# Side-chain changes in a minibinder against a putative quinol monooxygenase

The target is a putative quinol monooxygenase from Exiguobacterium. Its binding site is a largely hydrophobic surface of helices, loops and a few strand residues, interspersed with acidic side chains.

Target sequence: MDQFGVLTHYKCTVNDHEALFQVLDELKQLVLEQSECMLYTINVSDKQLDAIFTYEIWSSEAAYQNSLSHELQKFVPLAPSLPVVVVEETNTFRVHM

The binder is a three-helix miniprotein of 78 residues.

Starting sequence: NPMSYAAQRALMIALLRIWVEGVADPGYDPRAAIKEVFRQLYRDSGVTEEQIDEIASGALEYVRELGEEHERRERRRQ

A model of the two together, with the target as the first chain:
Amino acid sequence: MDQFGVLTHYKCTVNDHEALFQVLDELKQLVLEQSECMLYTINVSDKQLDAIFTYEIWSSEAAYQNSLSHELQKFVPLAPSLPVVVVEETNTFRVHM
Amino acid sequence: NPMSYAAQRALMIALLRIWVEGVADPGYDPRAAIKEVFRQLYRDSGVTEEQIDEIASGALEYVRELGEEHERRERRRQ
């Protein structure tokens, strides 16, 4: 019933902005192959060139939490807790639709 | 401990950046870049250089798969 929303702030330099957008577009294509991902937007601003924001809606939090685990399990066994170096902030939401 | 969602996204983004850079720059060494990602990822975990090399070999194969999928998508758009 409740859907799961995720707003992510990716920090970049002005020179890295286009490259980051291209990378996020590839990630979007991978993620949207999953029917559990109901929305993936990449949001850019002509006035803020040091950031890109993405908004995702998933059918459940579990679908979101496992979204890339099958892709990564091939070469990264149980991973330790990791610092997040490219993500400035992630906010999550319960979504009523 | 399973990898958190934020860590999964960060790792995938790092691998995708390496793939994009390798396409844009023929002098780019994707294996060296992947090893550096995993050195940082496992910095305080006691993982050896040999283990980093093994993990990087699998990730390099995955980066190649990403490129193949990208090519398939581009052909469909034409």

All structures and binding outcomes here are computed predictions, not experimental measurements.

The binder's first helix supplies much of the interface, touching target Val23, Leu27, Leu68 and Leu72. The second meets target Phe75 and the loop after it, while the third reaches target Glu26, Glu71 and Phe75. Every mutation is in the binder, and each variant is built on and compared with the best design so far.

## Arg77→Lys

With Arg77→Lys, predicted binding is weaker. The arginine, in the third helix, only grazes target Gln29, and the lysine variant cannot be placed reliably. Both residues are positive, and so marginal a contact does not explain the loss.

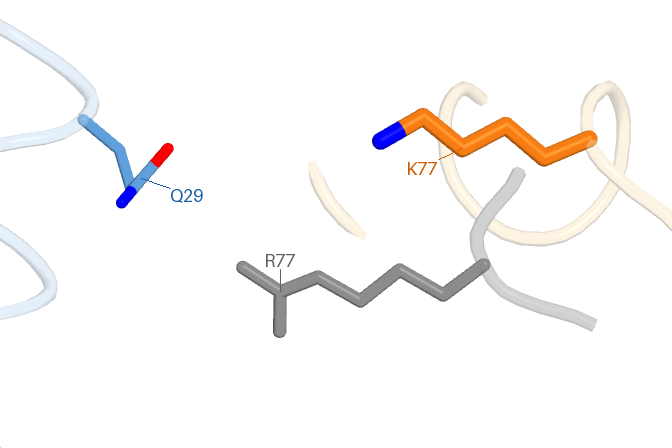
Arg77→Lys overlaid on the earlier pose, with the old side chain in gray, the new one in orange and target Gln29 in blue. Here and below, any dashes link polar atoms that lie close in one sampled model; the description keeps to bonds found in a majority of the models.

## Leu16→Ile

Leu16→Ile is predicted to diminish binding greatly. In the first helix, Leu16 rests against target Val23, Glu26 and Leu27, whereas the variant has no dependable bound structure. Isoleucine is equally hydrophobic but branches nearer the backbone, so shape probably matters here.

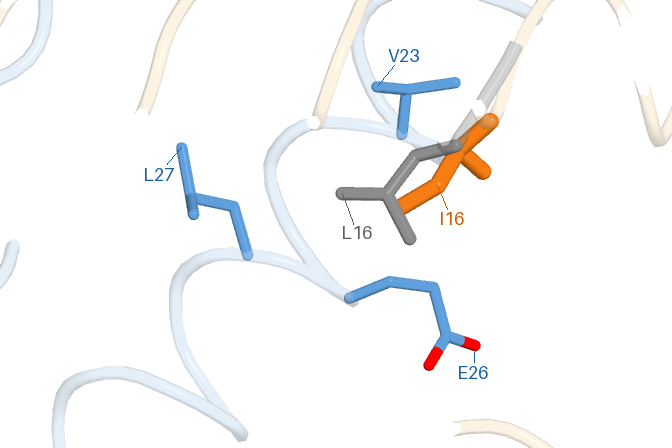
Leu16→Ile overlaid on the earlier pose, beside target Val23, Glu26 and Leu27.

## Tyr62→His

Tyr62→His is predicted to be strongly deleterious. This third-helix tyrosine hydrogen-bonds to target Glu71 and lies against both it and Phe75. Histidine leaves the binder's placement uncertain, and its smaller, more polar ring may be unable to do both jobs.

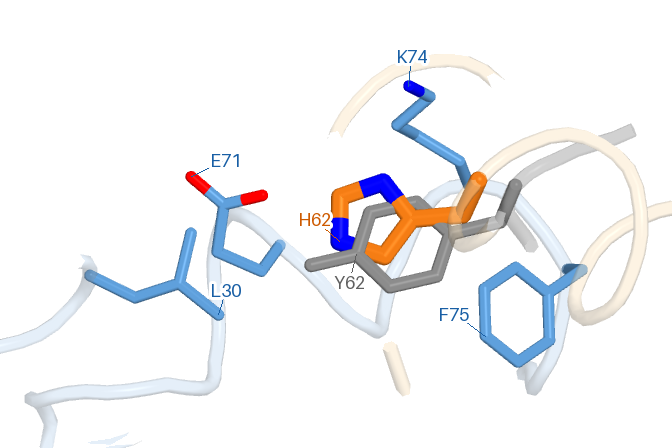
Tyr62→His overlaid on the earlier pose, near target Glu71, Lys74 and Phe75.

## Phe38→Leu

Predicted binding is much weaker with Phe38→Leu. From the second helix, the phenylalanine covers target Phe75 and Val76. The new contacts cannot be assigned, but leucine plausibly lacks the broad aromatic face that suits this patch.

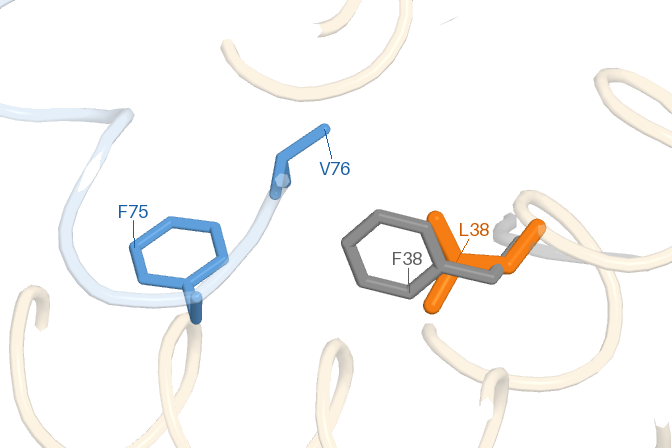
Phe38→Leu overlaid on the earlier pose, against target Phe75 and Val76.

## Leu41→His

Leu41→His sharply diminishes predicted binding. Leu41, also in the second helix, makes a hydrophobic contact with target Leu82. No trustworthy complex emerges with histidine, whose polar ring is probably a poor partner for that loop residue.

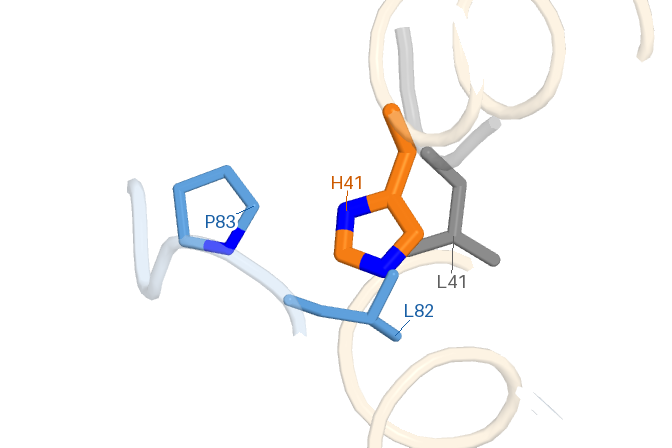
Leu41→His overlaid on the earlier pose, beside target Leu82 and Pro83.

## Met12→Val

Met12→Val is predicted to be deleterious. The flexible methionine extends from the first helix to target Leu27, Leu68 and Leu72. The variant's pose is uncertain, but valine may be too short to span these leucines. The starting sequence remains the best design so far.

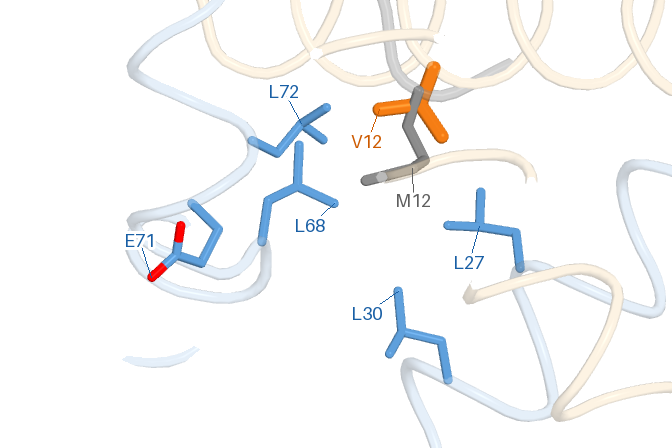
Met12→Val among target Leu27, Leu68 and Leu72.

## Asp44→Gly

With Asp44→Gly, predicted binding is stronger, and the mutation is carried forward. Neither residue at this loop position touches the target consistently. Elsewhere, binder Met3 loses contact with target Val76, and binder Ile13 with target Leu24, so the contacts do not explain the gain. Glycine may let the loop turn with less strain.

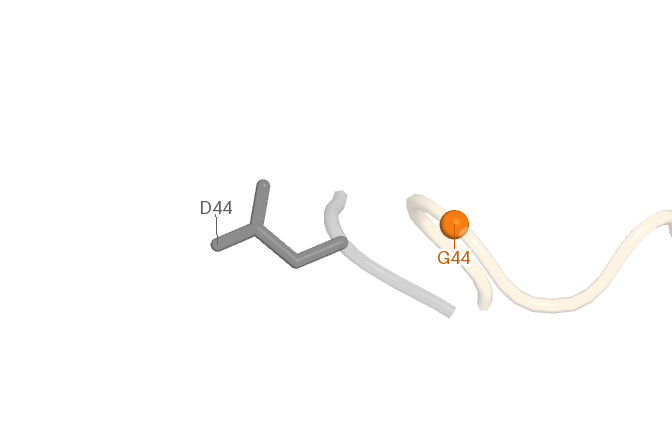
Asp44→Gly, with no target residue close enough to show.

## Leu41→Gln

Leu41→Gln makes predicted binding much weaker. It replaces the hydrophobic partner of target Leu82 with an amide, and the binder no longer has a clear placement. Together with the histidine variant, this suggests that the position needs a nonpolar side chain.

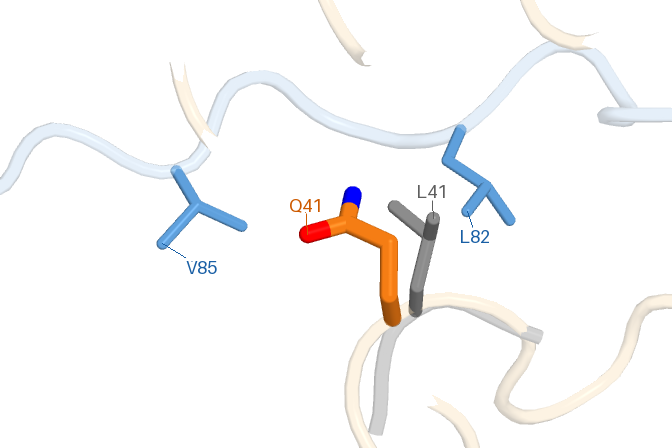
Leu41→Gln overlaid on the earlier pose, near target Leu82 and Val85.

## Tyr42→Phe

Tyr42→Phe is predicted to be highly deleterious. The second-helix tyrosine leans on target Leu78 and Pro80, while the variant's contacts are unresolved. Only the hydroxyl is removed, which hints at a polar interaction with this target loop.

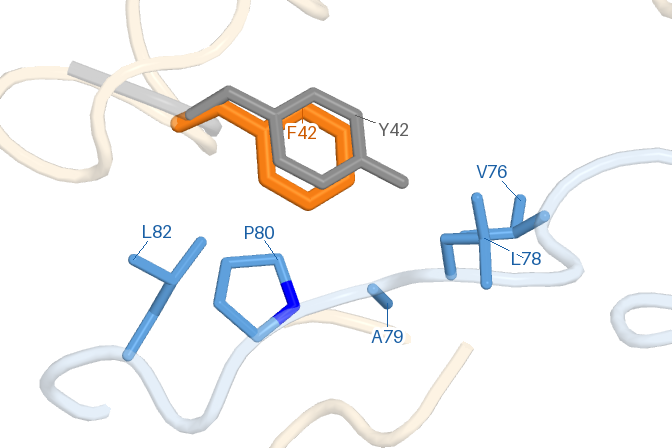
Tyr42→Phe overlaid on the earlier pose, by target Leu78, Ala79 and Pro80.

## Ala59→Leu

Ala59→Leu is expected to diminish binding substantially. The alanine's methyl group, on the third helix, sits against target Phe75. Leucine yields no reliable pose, perhaps because it crowds a spot where the two proteins approach closely.

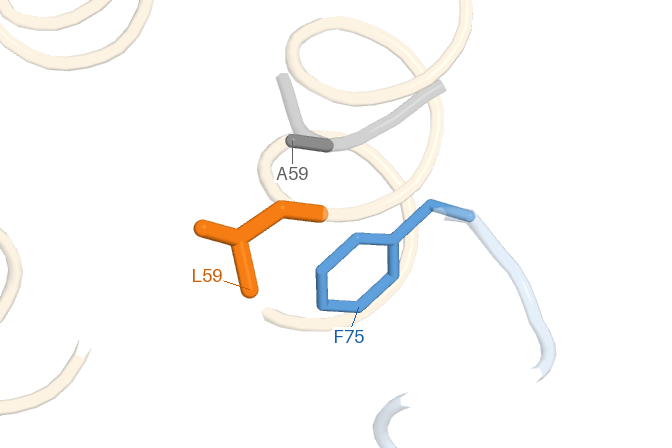
Ala59→Leu overlaid on the earlier pose, facing target Phe75.

## Arg17→Leu

Predicted binding is far weaker with Arg17→Leu. This first-helix arginine forms a salt bridge with target Asp16 and touches target Val23. The variant's arrangement is unclear, but leucine cannot pair with an acid, a likely reason for the loss.

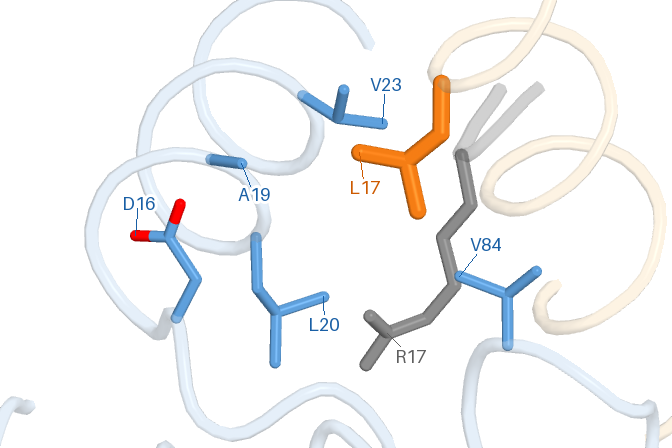
Arg17→Leu near target Asp16, Leu20 and Val23.

## Ala6→Leu

Ala6→Leu is predicted to be severely deleterious. Ala6, early in the first helix, has no persistent target contact, and the variant cannot be positioned with confidence. Contacts offer no explanation, though there may be too little room for leucine.

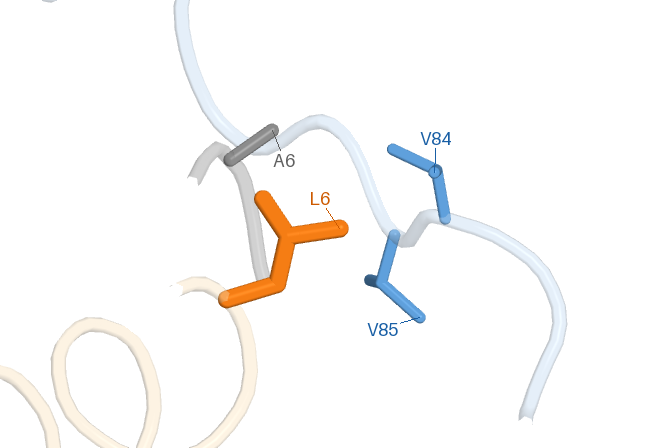
Ala6→Leu overlaid on the earlier pose, near target Val84 and Val85.

## Ile13→Met

Ile13→Met greatly diminishes predicted binding. In the middle of the first helix, isoleucine nestles among target Tyr10, Val23 and Leu27. Methionine gives no well-defined complex, and its longer, more flexible chain may fit less snugly despite being hydrophobic.

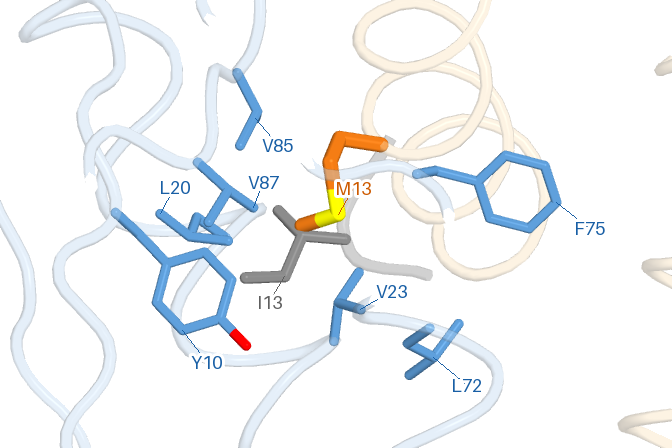
Ile13→Met with target Tyr10, Leu20 and Val23.

## Arg9→Asn

With Arg9→Asn, predicted binding is much weaker. Arg9 reaches from the first helix to form a salt bridge with target Glu56 and lies along target Leu68. The variant's pose is doubtful, and short, neutral asparagine presumably lacks both the reach and the charge required.

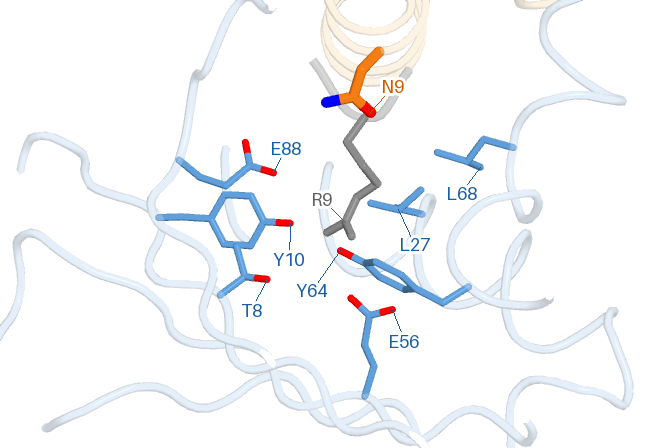
Arg9→Asn overlaid on the earlier pose, near target Glu56, Tyr64 and Leu68.

## Tyr5→Ala

Tyr5→Ala is predicted to boost binding, and it joins Gly44 in the best design so far. Near the start of the first helix, alanine keeps the tyrosine's contacts with target Tyr64 and Gln65 and adds a backbone hydrogen bond to Gln65. Binder Ile13 regains target Leu24, although binder Arg9 loses its packing against target Leu68. Removing the bulky ring may let the helix settle closer.

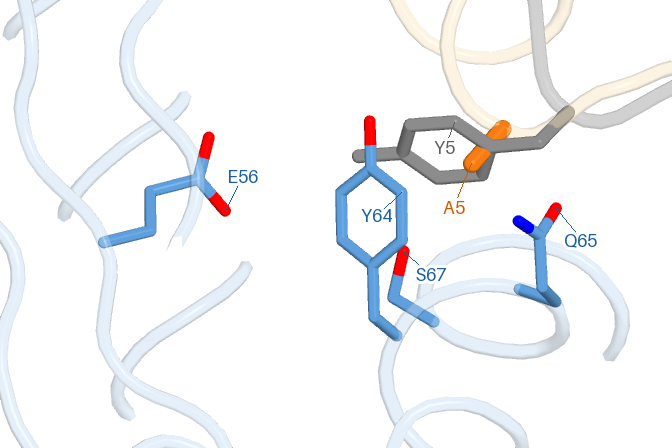
Tyr5→Ala beside target Tyr64 and Gln65.

## Leu16→Gly

Leu16→Gly is predicted to be strongly deleterious. It removes the side chain that meets target Val23, Glu26 and Leu27, and no convincing pose remains. Glycine can also destabilize a helix, but the similar result with isoleucine suggests that leucine's particular fit matters.

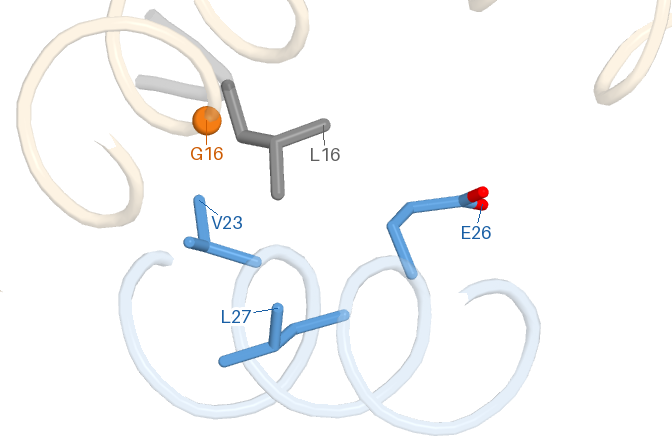
Leu16→Gly overlaid on the earlier pose, beside target Val23, Glu26 and Leu27.

## Gln8→Ser

Gln8→Ser leaves predicted binding far weaker. The first-helix glutamine hydrogen-bonds to the backbone of target Gln65, Leu68 and Ser69 while touching target Leu68 and Leu72. Serine's contacts are uncertain. Although polar, it is probably too short to rebuild this network.

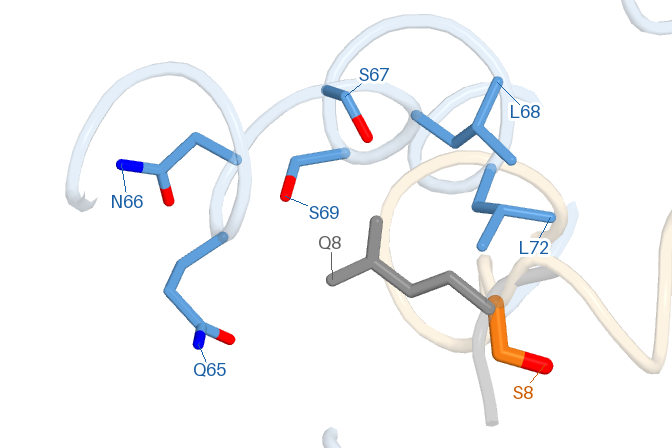
Gln8→Ser overlaid on the earlier pose, by target Gln65, Leu68, Ser69 and Leu72.

## Asn1→Ala

Asn1→Ala is predicted to be roughly neutral and is not kept. Neither residue engages the target steadily from the binder's N-terminal loop, which is consistent with so little change.

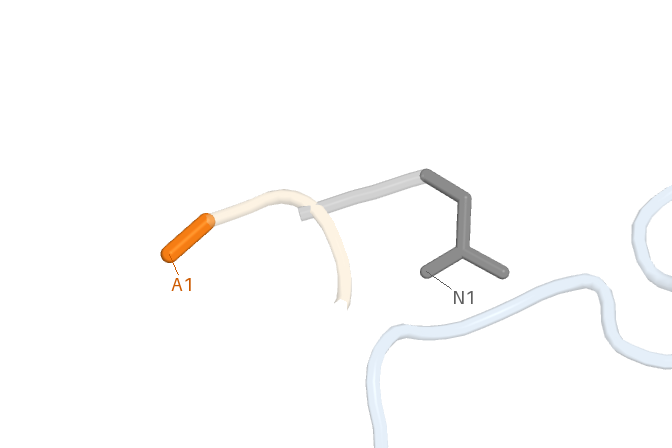
Asn1→Ala, with the old binder overlaid on the new pose and no target residue close enough to show.

## Trp19→Ala

Trp19→Ala is predicted to be beneficial and is kept. The first-helix tryptophan rests on target Glu26, whereas alanine makes no lasting contact. Binder Val20 also loses contact with target Gln22, and binder Tyr62 with target Lys74, while binder Glu74 comes near the like-charged target Glu26. None of this explains the gain, though a bulky ring beside an acidic side chain may have been an awkward fit.

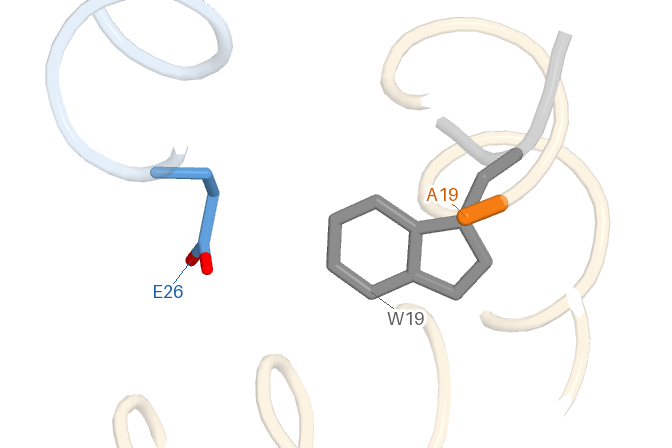
Trp19→Ala next to target Glu26.

## The resulting design

The best design overall combines Tyr5→Ala, Trp19→Ala and Asp44→Gly, and its predicted binding is much stronger than that of the start. Its interface is modelled with confidence and includes a hydrogen bond from binder Tyr42 to the backbone of target Leu78, supporting a role for that hydroxyl.

Final sequence: NPMSAAAQRALMIALLRIAVEGVADPGYDPRAAIKEVFRQLYRGSGVTEEQIDEIASGALEYVRELGEEHERRERRRQ

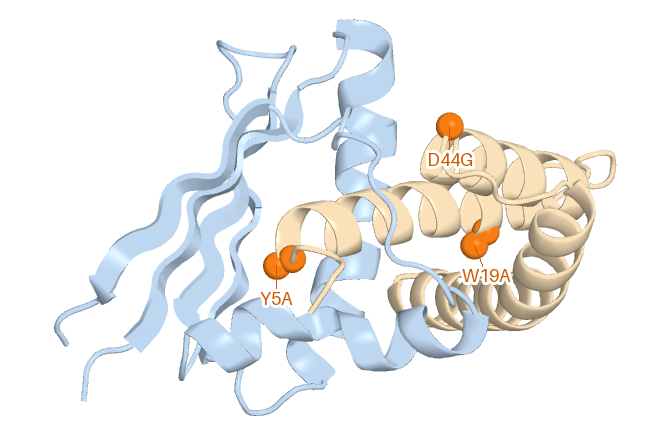
The final complex, with the target in pale blue, the binder in pale orange and the side chains that differ from the start as orange spheres.

## What this target wants from a binder

The predictions favor closely fitted hydrophobic side chains on the binder's first helix: Met12, Ile13 and Leu16 around target Leu27. They also favor aromatic Phe38 and Tyr62 against target Phe75, with nonpolar Leu41 and hydroxyl-bearing Tyr42 along the adjoining target loop. The preferred polar side chains are long, with binder Gln8 reaching the target backbone, and binder Arg9 and Arg17 pairing with target Glu56 and Asp16, respectively.

Small residues are favored at binder positions 5, 6, 19 and 59, as is glycine at 44, and arginine is preferred to lysine at 77. The changes to avoid, by these predictions, are adding bulk at the small positions, shortening the polar anchors, putting polar groups against target Leu82, and treating similar hydrophobic side chains as interchangeable.